Target, the bacterial addiction module toxin RelE: MTCAAYRVDRRPEYRQDLNAIEAWIAQDNASAAIDMWLWIDGQVDHLADPNFPRRTSTRVNGAHELVAHENYIVYFDQNEDQCVVTVHAVVHVARITPPPFHR

Starting nanobody: QVQLVESGGGSVQAGGSLRLSCAASGSSLSSYNYGWFRQAPGKEREGVAALNTFTGSTYYADSVKGRFTVSLDNAKNTVYLQMNSLKPEDTALYYCAAYEKPKGGNPGPPQPVYWGQGTQVTVSA

Predicted structure:
């Protein structure tokens, strides 16, 4: 079954993460915080498009990653039967365990 | 190609309300995301609110959360900022700005591509 489009369902945890990122940026640069909020959330909108690249996470088994910004990764999964993408989190790369390289 | 015109500013006493309008022309509202910004004399411009027009999701700065609300009216091609419980520290020139929707990939968050001219809000103690 091929999905014509995905419905993108943003979990409360993702929304909390995104708002926390914005609040953290706003402490130092109040105008740049909105730029980043809109950028990340706008990148997530692309997950509705089945032709938008999907990347399997090496960090979270069973999940996909979207590199929404060089400093921020969005974690999601997708249900091909229901054509739904579920967005779980967005995390700053400095808070992520690096992929296995020198472990 | 897109023009943004703010209106609705003015003088009001503390505790009052104002509704700012940002009328867009040259494109549909749904083609962009929007931010509201303000700048008081001698201060840096700050973001006040944001709207993702695909989802309707909104963001508010802590200083205005619970008092300001963003909405839109597609028929009038206009974004609104409802400002309630106004305080003297809300005095500023208020701008709306349009962002291109991200195309996916890089290079990172763009700055707004269109700005309005601003509308003055003055709140008296």
């Amino acid at each position: 079954m091929t999905c014509a489009a995905y419905r993108v369902d943003r979990r409360p945890e993702y929304r909390q993460d995104l708002n926390a990122i914005e609040a953290w940026i706003a402490q130092d640069n109040a105008s740049a915080a909105i730029d980043m909020w809109l950028w990340i959330d706008g990148q997530v909108d692309h997950l509705a498009d089945p032709n938008f690249p999907r990347r399997t996470s090496t960090r979270v088994n069973g999940a996909h990653e979207l590199v929404a910004h060089e400093n921020y990764i969005v974690y999601f999964d997708q249900n091909e039967d229901q054509c739904v993408v579920t967005v779980h989190a967005v995390v700053h790369v400095a808070r992520i365990t690096p992929p296995p390289f020198h472990r | 190609q897109v023009q943004l015109v703010e209106s609705g500013g003015g003088s009001v006493q503390a505790g009052g309300s104002l509704r700012l309008s940002c009328a867009a022309s040259g494109s549909s509202l749904s083609s962009y995301n929007y931010g509201w910004f303000r700048q008081a004399p001698g201060k840096e411009r700050e973001g006040v609110a944001a709207l993702n027009t695909f989802t309707g999701s909104t963001y508010y700065a802590d200083s205005v959360k619970g008092r300001f609300t963003v909405s839109l009216d597609n028929a009038k091609n206009t974004v609104y900022l409802q400002m309630n419980s106004l305080k003297p520290e809300d005095t500023a020139l208020y701008y709306c700005a349009a962002y291109e929707k991200p195309k996916g990939g890089n290079p990172g968050p763009p700055q707004p591509v269109y700005w309005g001219q601003g509308t003055q809000v003055t709140v008296s103690a």

The site centers on a RelE helix bearing Ile34, Asp35, Trp37, Leu38, Trp39, Asp41, Asp45 and His46, with Arg15 and Glu22 nearby. The nanobody meets it through its CDR loops and part of its framework. Residues are numbered sequentially along each chain, not by an antibody scheme. All structures and binding outcomes here are computed, and none is measured. Each candidate carries mutations in the nanobody and is compared with the parent sequence, the best design so far.

What does P107T do in CDR3, where Pro107 has no steady contact with the target?

Prediction: The candidate binds more tightly and becomes the parent sequence. Thr107 only grazes target Trp39, but the backbone of neighboring Gly108 gains a hydrogen bond to target His69. Removing proline's rigid ring may let the loop settle better.

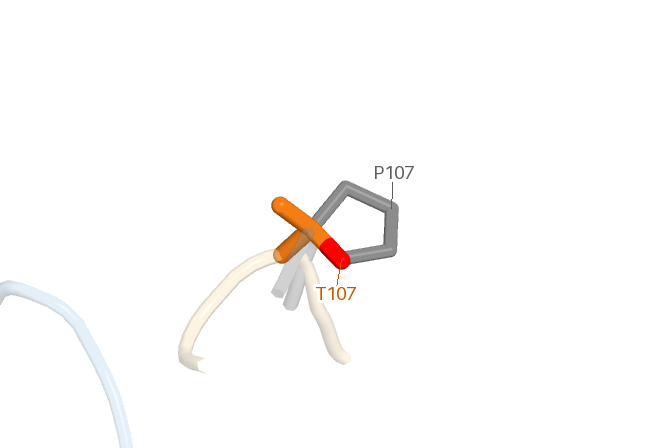
P107T, with the old side chain gray and the new one orange; target residues, blue in these close-ups, are too distant to appear. In every panel, a dashed line is a polar contact in that particular model; the text goes by what most predictions agree on, which may be fewer bonds.

How about Y99F/K103R/N106G in CDR3? Tyr99 lies against target Ile34, Asp35 and Leu38 and hydrogen-bonds to Asp35, Lys103 brushes target His46, and Asn106 rests on target His69.

Prediction: Binding is about the same, so the parent stays. Phe99 still meets Asp35 and Leu38 but has no hydroxyl to donate, Arg103 still brushes His46, and Gly106 skims target Trp39 and Gln43. Binder Gly105 loses a backbone hydrogen bond to Gln43, while binder Phe37 gains contact with Ile34. Gains and losses may cancel.

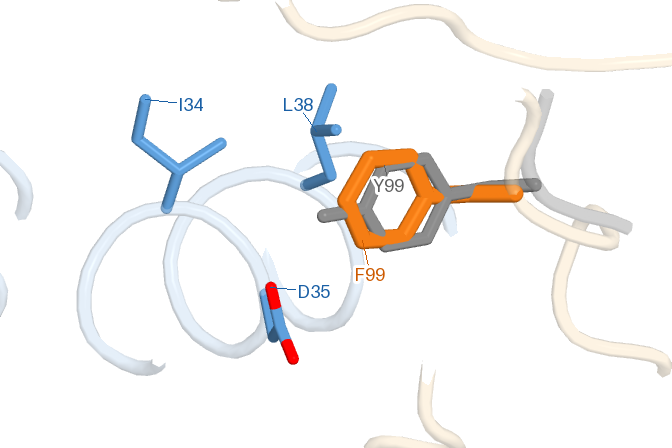
Y99F beside target Ile34, Asp35 and Leu38.

In CDR2, Ser57 lightly touches target Arg15, Trp37 and Asp41. What comes of S57T?

Prediction: Affinity hardly changes, and the mutation is not kept. Thr57 leans on Trp37, while binder Gly108 loses its bond to target His69. A slightly larger hydroxyl side chain seems to fit without adding much.

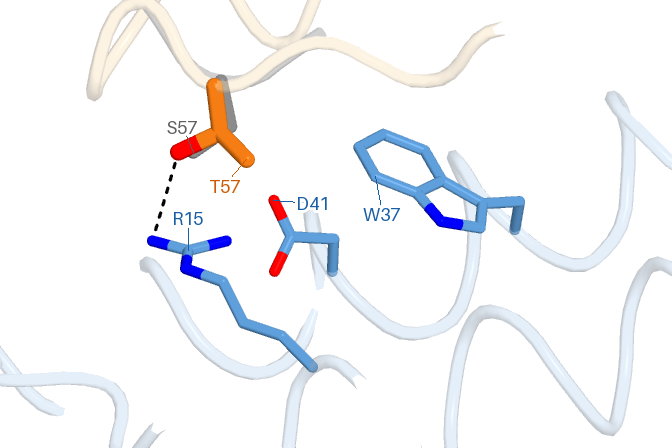
S57T with target Arg15, Trp37 and Asp41.

What about Y34A in CDR1, where the binder's Tyr34 just reaches target Leu38?

Prediction: This candidate binds far more weakly and is dropped. The complex cannot be modelled with confidence, and so light a contact does not explain the loss. The aromatic ring may support the nanobody's own structure and hold its loops in place.

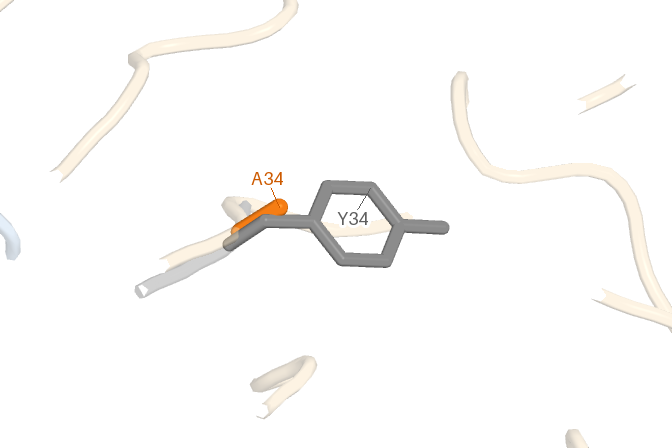
Y34A overlaid on the parent's pose, with no target residue near enough to draw.

What does S57Q make of the serine's light contacts with target Arg15, Trp37 and Asp41?

Prediction: Binding is weaker, and serine stays. Gln57 lies along Arg15 and hydrogen-bonds to it, but binder Tyr59 loses contact with target Ile34. The longer side chain may nudge CDR2 out of position.

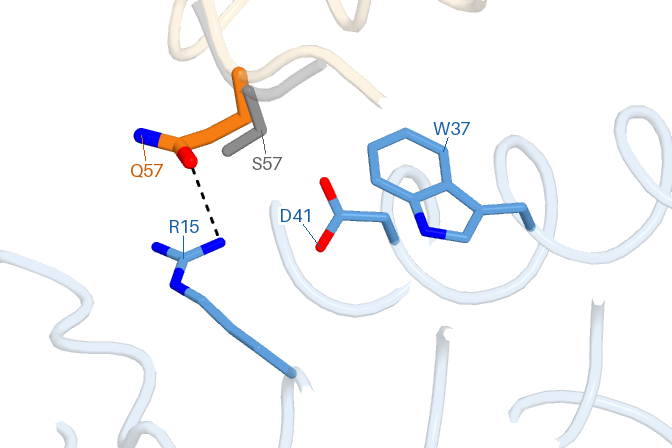
S57Q with target Arg15, Trp37 and Asp41.

Phe54 in CDR2 rests against target Asp45 and Ala48. What follows from F54G?

Prediction: The nanobody binds more tightly, and this becomes the parent sequence. Gly54 hardly touches Asp45, but binder Thr55 now meets target Arg10, and the backbone of binder Gly104 hydrogen-bonds to target Gln43. A bulky ring is a poor partner for a carboxylate, and removing it probably lets CDR2 sit closer.

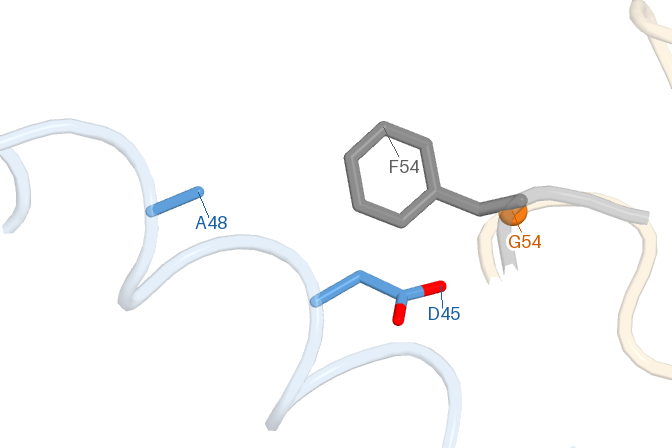
F54G next to target Asp45 and Ala48.

In this parent, Ser57 hydrogen-bonds to target Arg15. How does S57R fare?

Prediction: It binds more weakly and is set aside. Arg57 forms a salt bridge with target Asp41, but also presses against target Arg10 and brings its positive charge near both Arg10 and Arg15. Binder Thr55 loses its Arg10 contact. Repulsion and bulk likely outweigh the salt bridge.

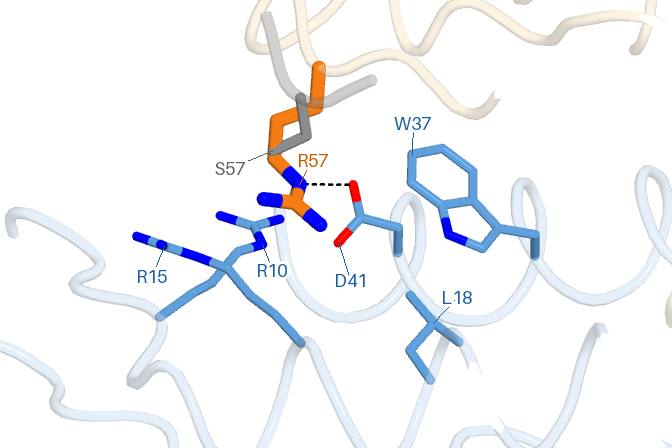
S57R among target Arg10, Arg15, Trp37 and Asp41.

What is the effect of G104P/N106R/G108E in CDR3? The backbones of Gly104 and Gly108 hydrogen-bond to target Gln43 and His69 respectively, and Asn106 lies against target His69 and Glu70.

Prediction: Together they weaken binding, and the parent stands. Pro104 meets target His46 and Phe52, while Arg106 lies on target Trp39 and bonds to Gln43 through its backbone. Binder Lys103 gains a backbone bond to Gln43, and binder Pro109 reaches His69. Glu108, however, lacks the His69 bond and sits near the like-charged Glu70. That is a plausible cost, though this candidate cannot isolate it.

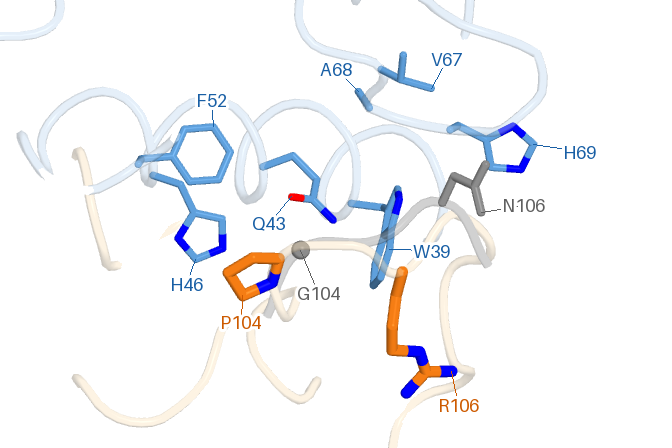
N106R and G104P with target Trp39, Gln43, His46, Phe52 and His69.

What happens with N106K alone, replacing the asparagine that contacts target His69 and Glu70?

Prediction: Binding is essentially unchanged, and Asn106 remains. Lys106 lies against target Val67 and Glu70, and its backbone hydrogen-bonds to that of Glu70. It appears to trade one set of contacts for another of similar worth.

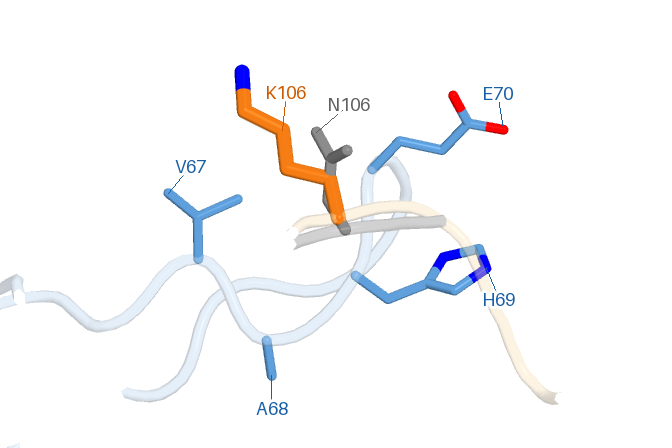
N106K beside target Val67, Ala68, His69 and Glu70.

Where does G54F/N106R/G108P lead? Gly54 skims target Asp45, Asn106 contacts target His69 and Glu70, and the Gly108 backbone bonds to His69.

Prediction: To much weaker binding, so none of these is kept. Phe54 returns to Asp45, while Arg106 and Pro108 only graze Glu70 and His69 respectively. Binder Pro109 gains His69, but binder Thr55 loses target Arg10, and binder Pro102 and Gly104 lose target Gln43. Restoring Phe54 undoes an earlier gain, and proline at 108, with no backbone NH and little flexibility, may add to the cost.

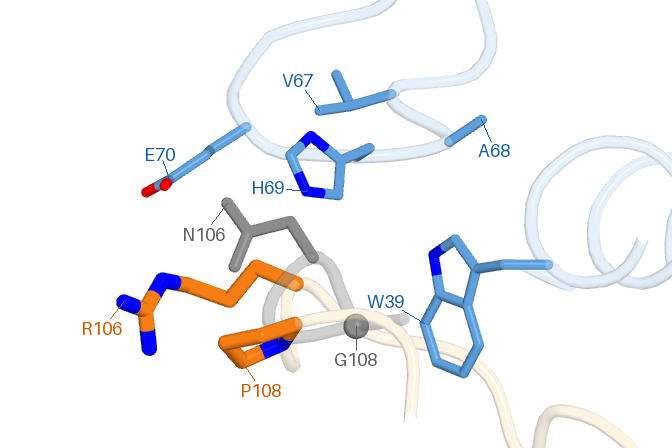
N106R and G108P near target Trp39, Val67, His69 and Glu70.

And S57L/P102G/G108R? Ser57 bonds to target Arg15, and the Gly108 backbone to target His69. Pro102 nestles against target Trp39, Gly42 and Gln43, with a backbone bond to target His46.

Prediction: The candidate binds far more weakly and is discarded. Leu57 touches Arg15 and target Trp37 without a hydrogen bond, Gly102 keeps only the His46 bond, and Arg108 lies on Trp39 instead of bonding to His69. Binder Thr55 and Pro109 lose target Arg10 and Asp35 respectively. Any of the mutations could contribute.

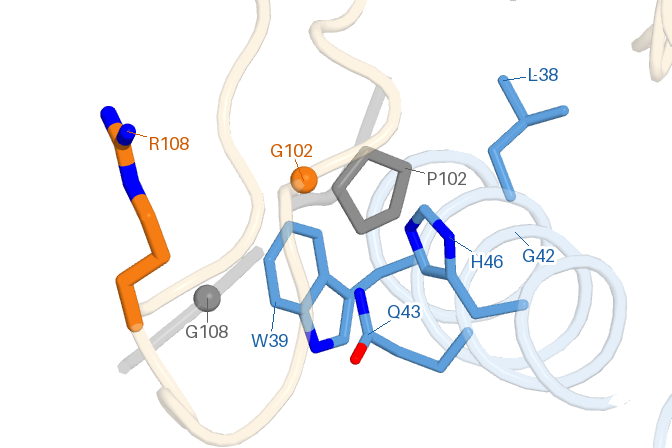
P102G and G108R with target Trp39, Gly42, Gln43 and His46.

Gly54 makes only slight contact with target Asp45. What does G54R bring?

Prediction: Binding weakens, so glycine is retained. Arg54 rests against Asp45 without forming a salt bridge, and binder Thr55 and Tyr59 lose target Arg10 and Ile34 respectively. As with phenylalanine, bulk here seems to cost the neighbors their contacts.

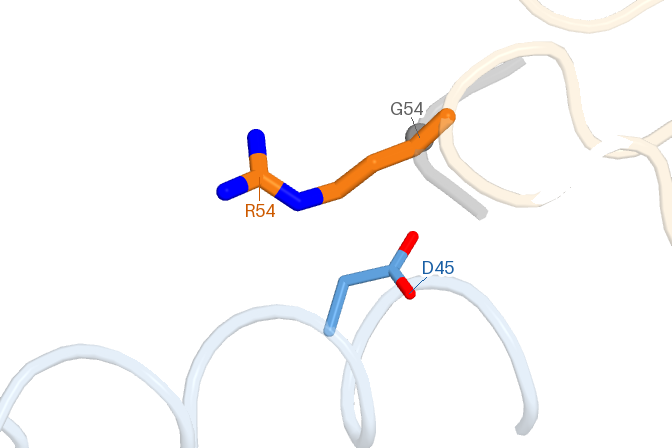
G54R beside target Asp45.

How does T55S/G104P/N106R compare? Thr55 in CDR2 touches target Arg10, the Gly104 backbone bonds to target Gln43, and Asn106 contacts target His69 and Glu70.

Prediction: This combination binds more tightly and becomes the parent sequence. Ser55 hydrogen-bonds to target Asp41, Pro104 sits against target His46 and Phe52, and Arg106 lies along target Val67 and His69, bonding backbone to backbone with Glu70. Binder Ser57 gains target Trp37, and binder Lys103 bonds to Gln43 through its backbone as Pro102 loses contact there. G104P/N106R fared worse when paired with G108E, suggesting that Glu108 hurt, Ser55 helps, or both. No single mutation can take the credit.

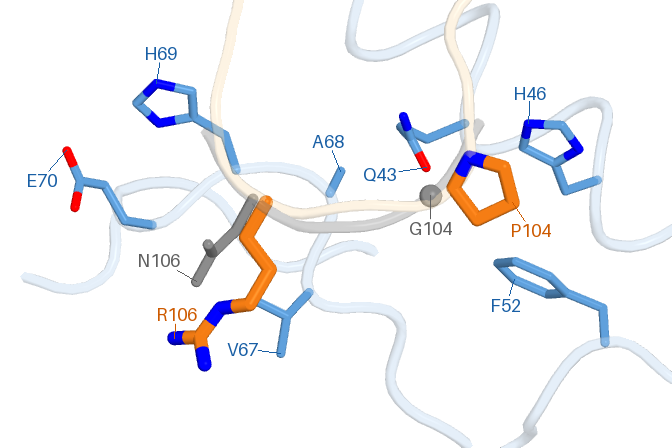
N106R and G104P with target His46, Phe52, Val67, His69 and Glu70.

Pro102 now lies against target Trp39 and Gly42, its backbone bonded to target His46. What does P102W change?

Prediction: The candidate binds more weakly, and proline stays. Trp102 spreads over target Trp39, Gln43, His46 and Phe52, and binder Arg106 gains Trp39. But the His46 bond disappears, binder Lys103 loses its Gln43 bond, and binder Pro104 leaves His46 and Phe52. The large ring probably displaces a loop that already fits.

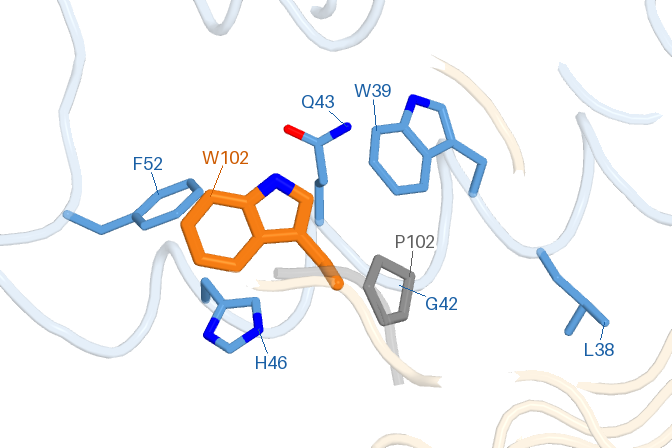
P102W among target Trp39, Gly42, Gln43, His46 and Phe52.

Late in CDR3, Pro112 brushes target Asp35. What is the result of P112H?

Prediction: Affinity stays about level, and the parent is kept. His112 has no steady target contact. Binder Pro102 and Arg106 gain contacts around target Trp39 and Gln43, while binder Gly47, Ala50 and Tyr59 lose theirs with target Ala30, Trp37 and Asn19 respectively. These shifts may offset each other.

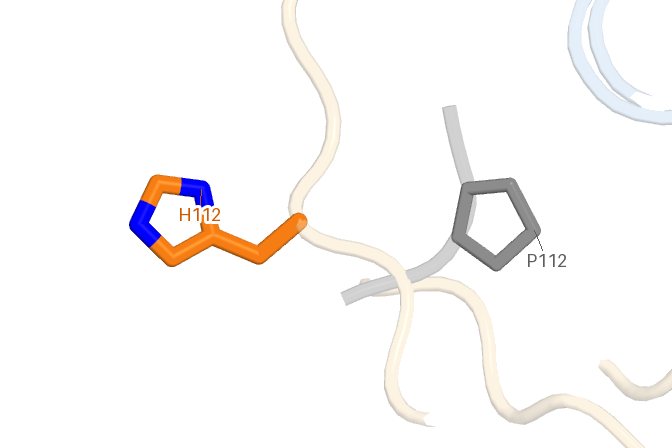
P112H with the parent overlaid on the candidate's pose, and no target residue near enough to draw.

Thr107 only grazes target Trp39. How does T107M turn out?

Prediction: There is no clear change in binding, and threonine remains. Met107 also just grazes Trp39, and binder Arg106 loses its backbone bond to target Glu70. The similar result for two such different side chains suggests that the earlier gain came from removing proline.

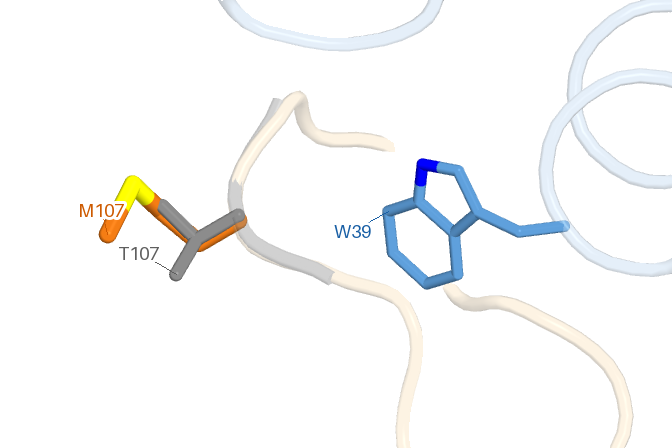
T107M beside target Trp39.

The best design overall carries F54G/T55S/G104P/N106R/P107T. It is predicted to bind far more tightly than the starting nanobody, and its interface is modelled with confidence.

Final sequence: QVQLVESGGGSVQAGGSLRLSCAASGSSLSSYNYGWFRQAPGKEREGVAALNTGSGSTYYADSVKGRFTVSLDNAKNTVYLQMNSLKPEDTALYYCAAYEKPKPGRTGPPQPVYWGQGTQVTVSA

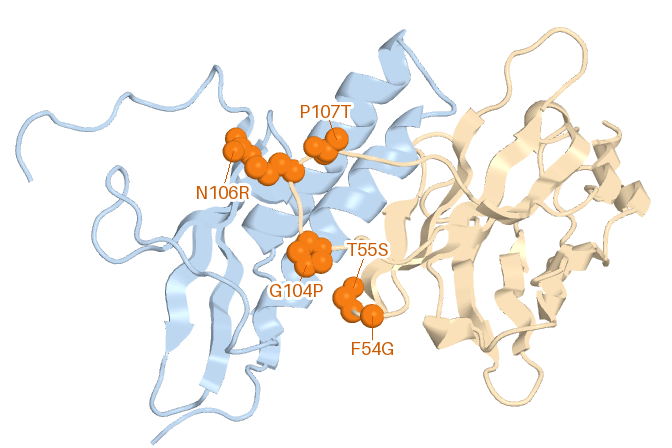
The whole final complex, with the target pale blue, the binder pale orange and side chains that differ from the start as orange spheres.

What does this target want from a binder? The predictions favor covering the hydrophobic face of its helix, with binder Ala50, Tyr59 and Tyr99 around target Ile34, Trp37 and Leu38, and binder Pro102, Pro109 and Pro110 around target Trp39. At the polar edges, binder Asn52 bonds to target Asp41 and Asp45, Tyr59 to target Glu22, and Tyr99 to target Asp35. Most of these positions were never varied, so their role is inferred from contacts.

In CDR2, the predictions favor small residues: glycine at 54 and compact hydroxyl side chains at 55 and 57, facing target Asp41 and Arg15. In CDR3, they favor a shape that brings backbone hydrogen bonds to target Gln43, His46, His69 and Glu70, with proline at 102, glycine at 108 and threonine or methionine at 107. Pro104 and Arg106 are favored as a set with Ser55.

They disfavor bulk at binder positions 54, 57 and 102, positive charge beside target Arg10 and Arg15, and trimming binder Tyr34 to alanine, however little of the target it touches. Every candidate that replaced Gly108 is also predicted to bind more weakly, though each carried other mutations too.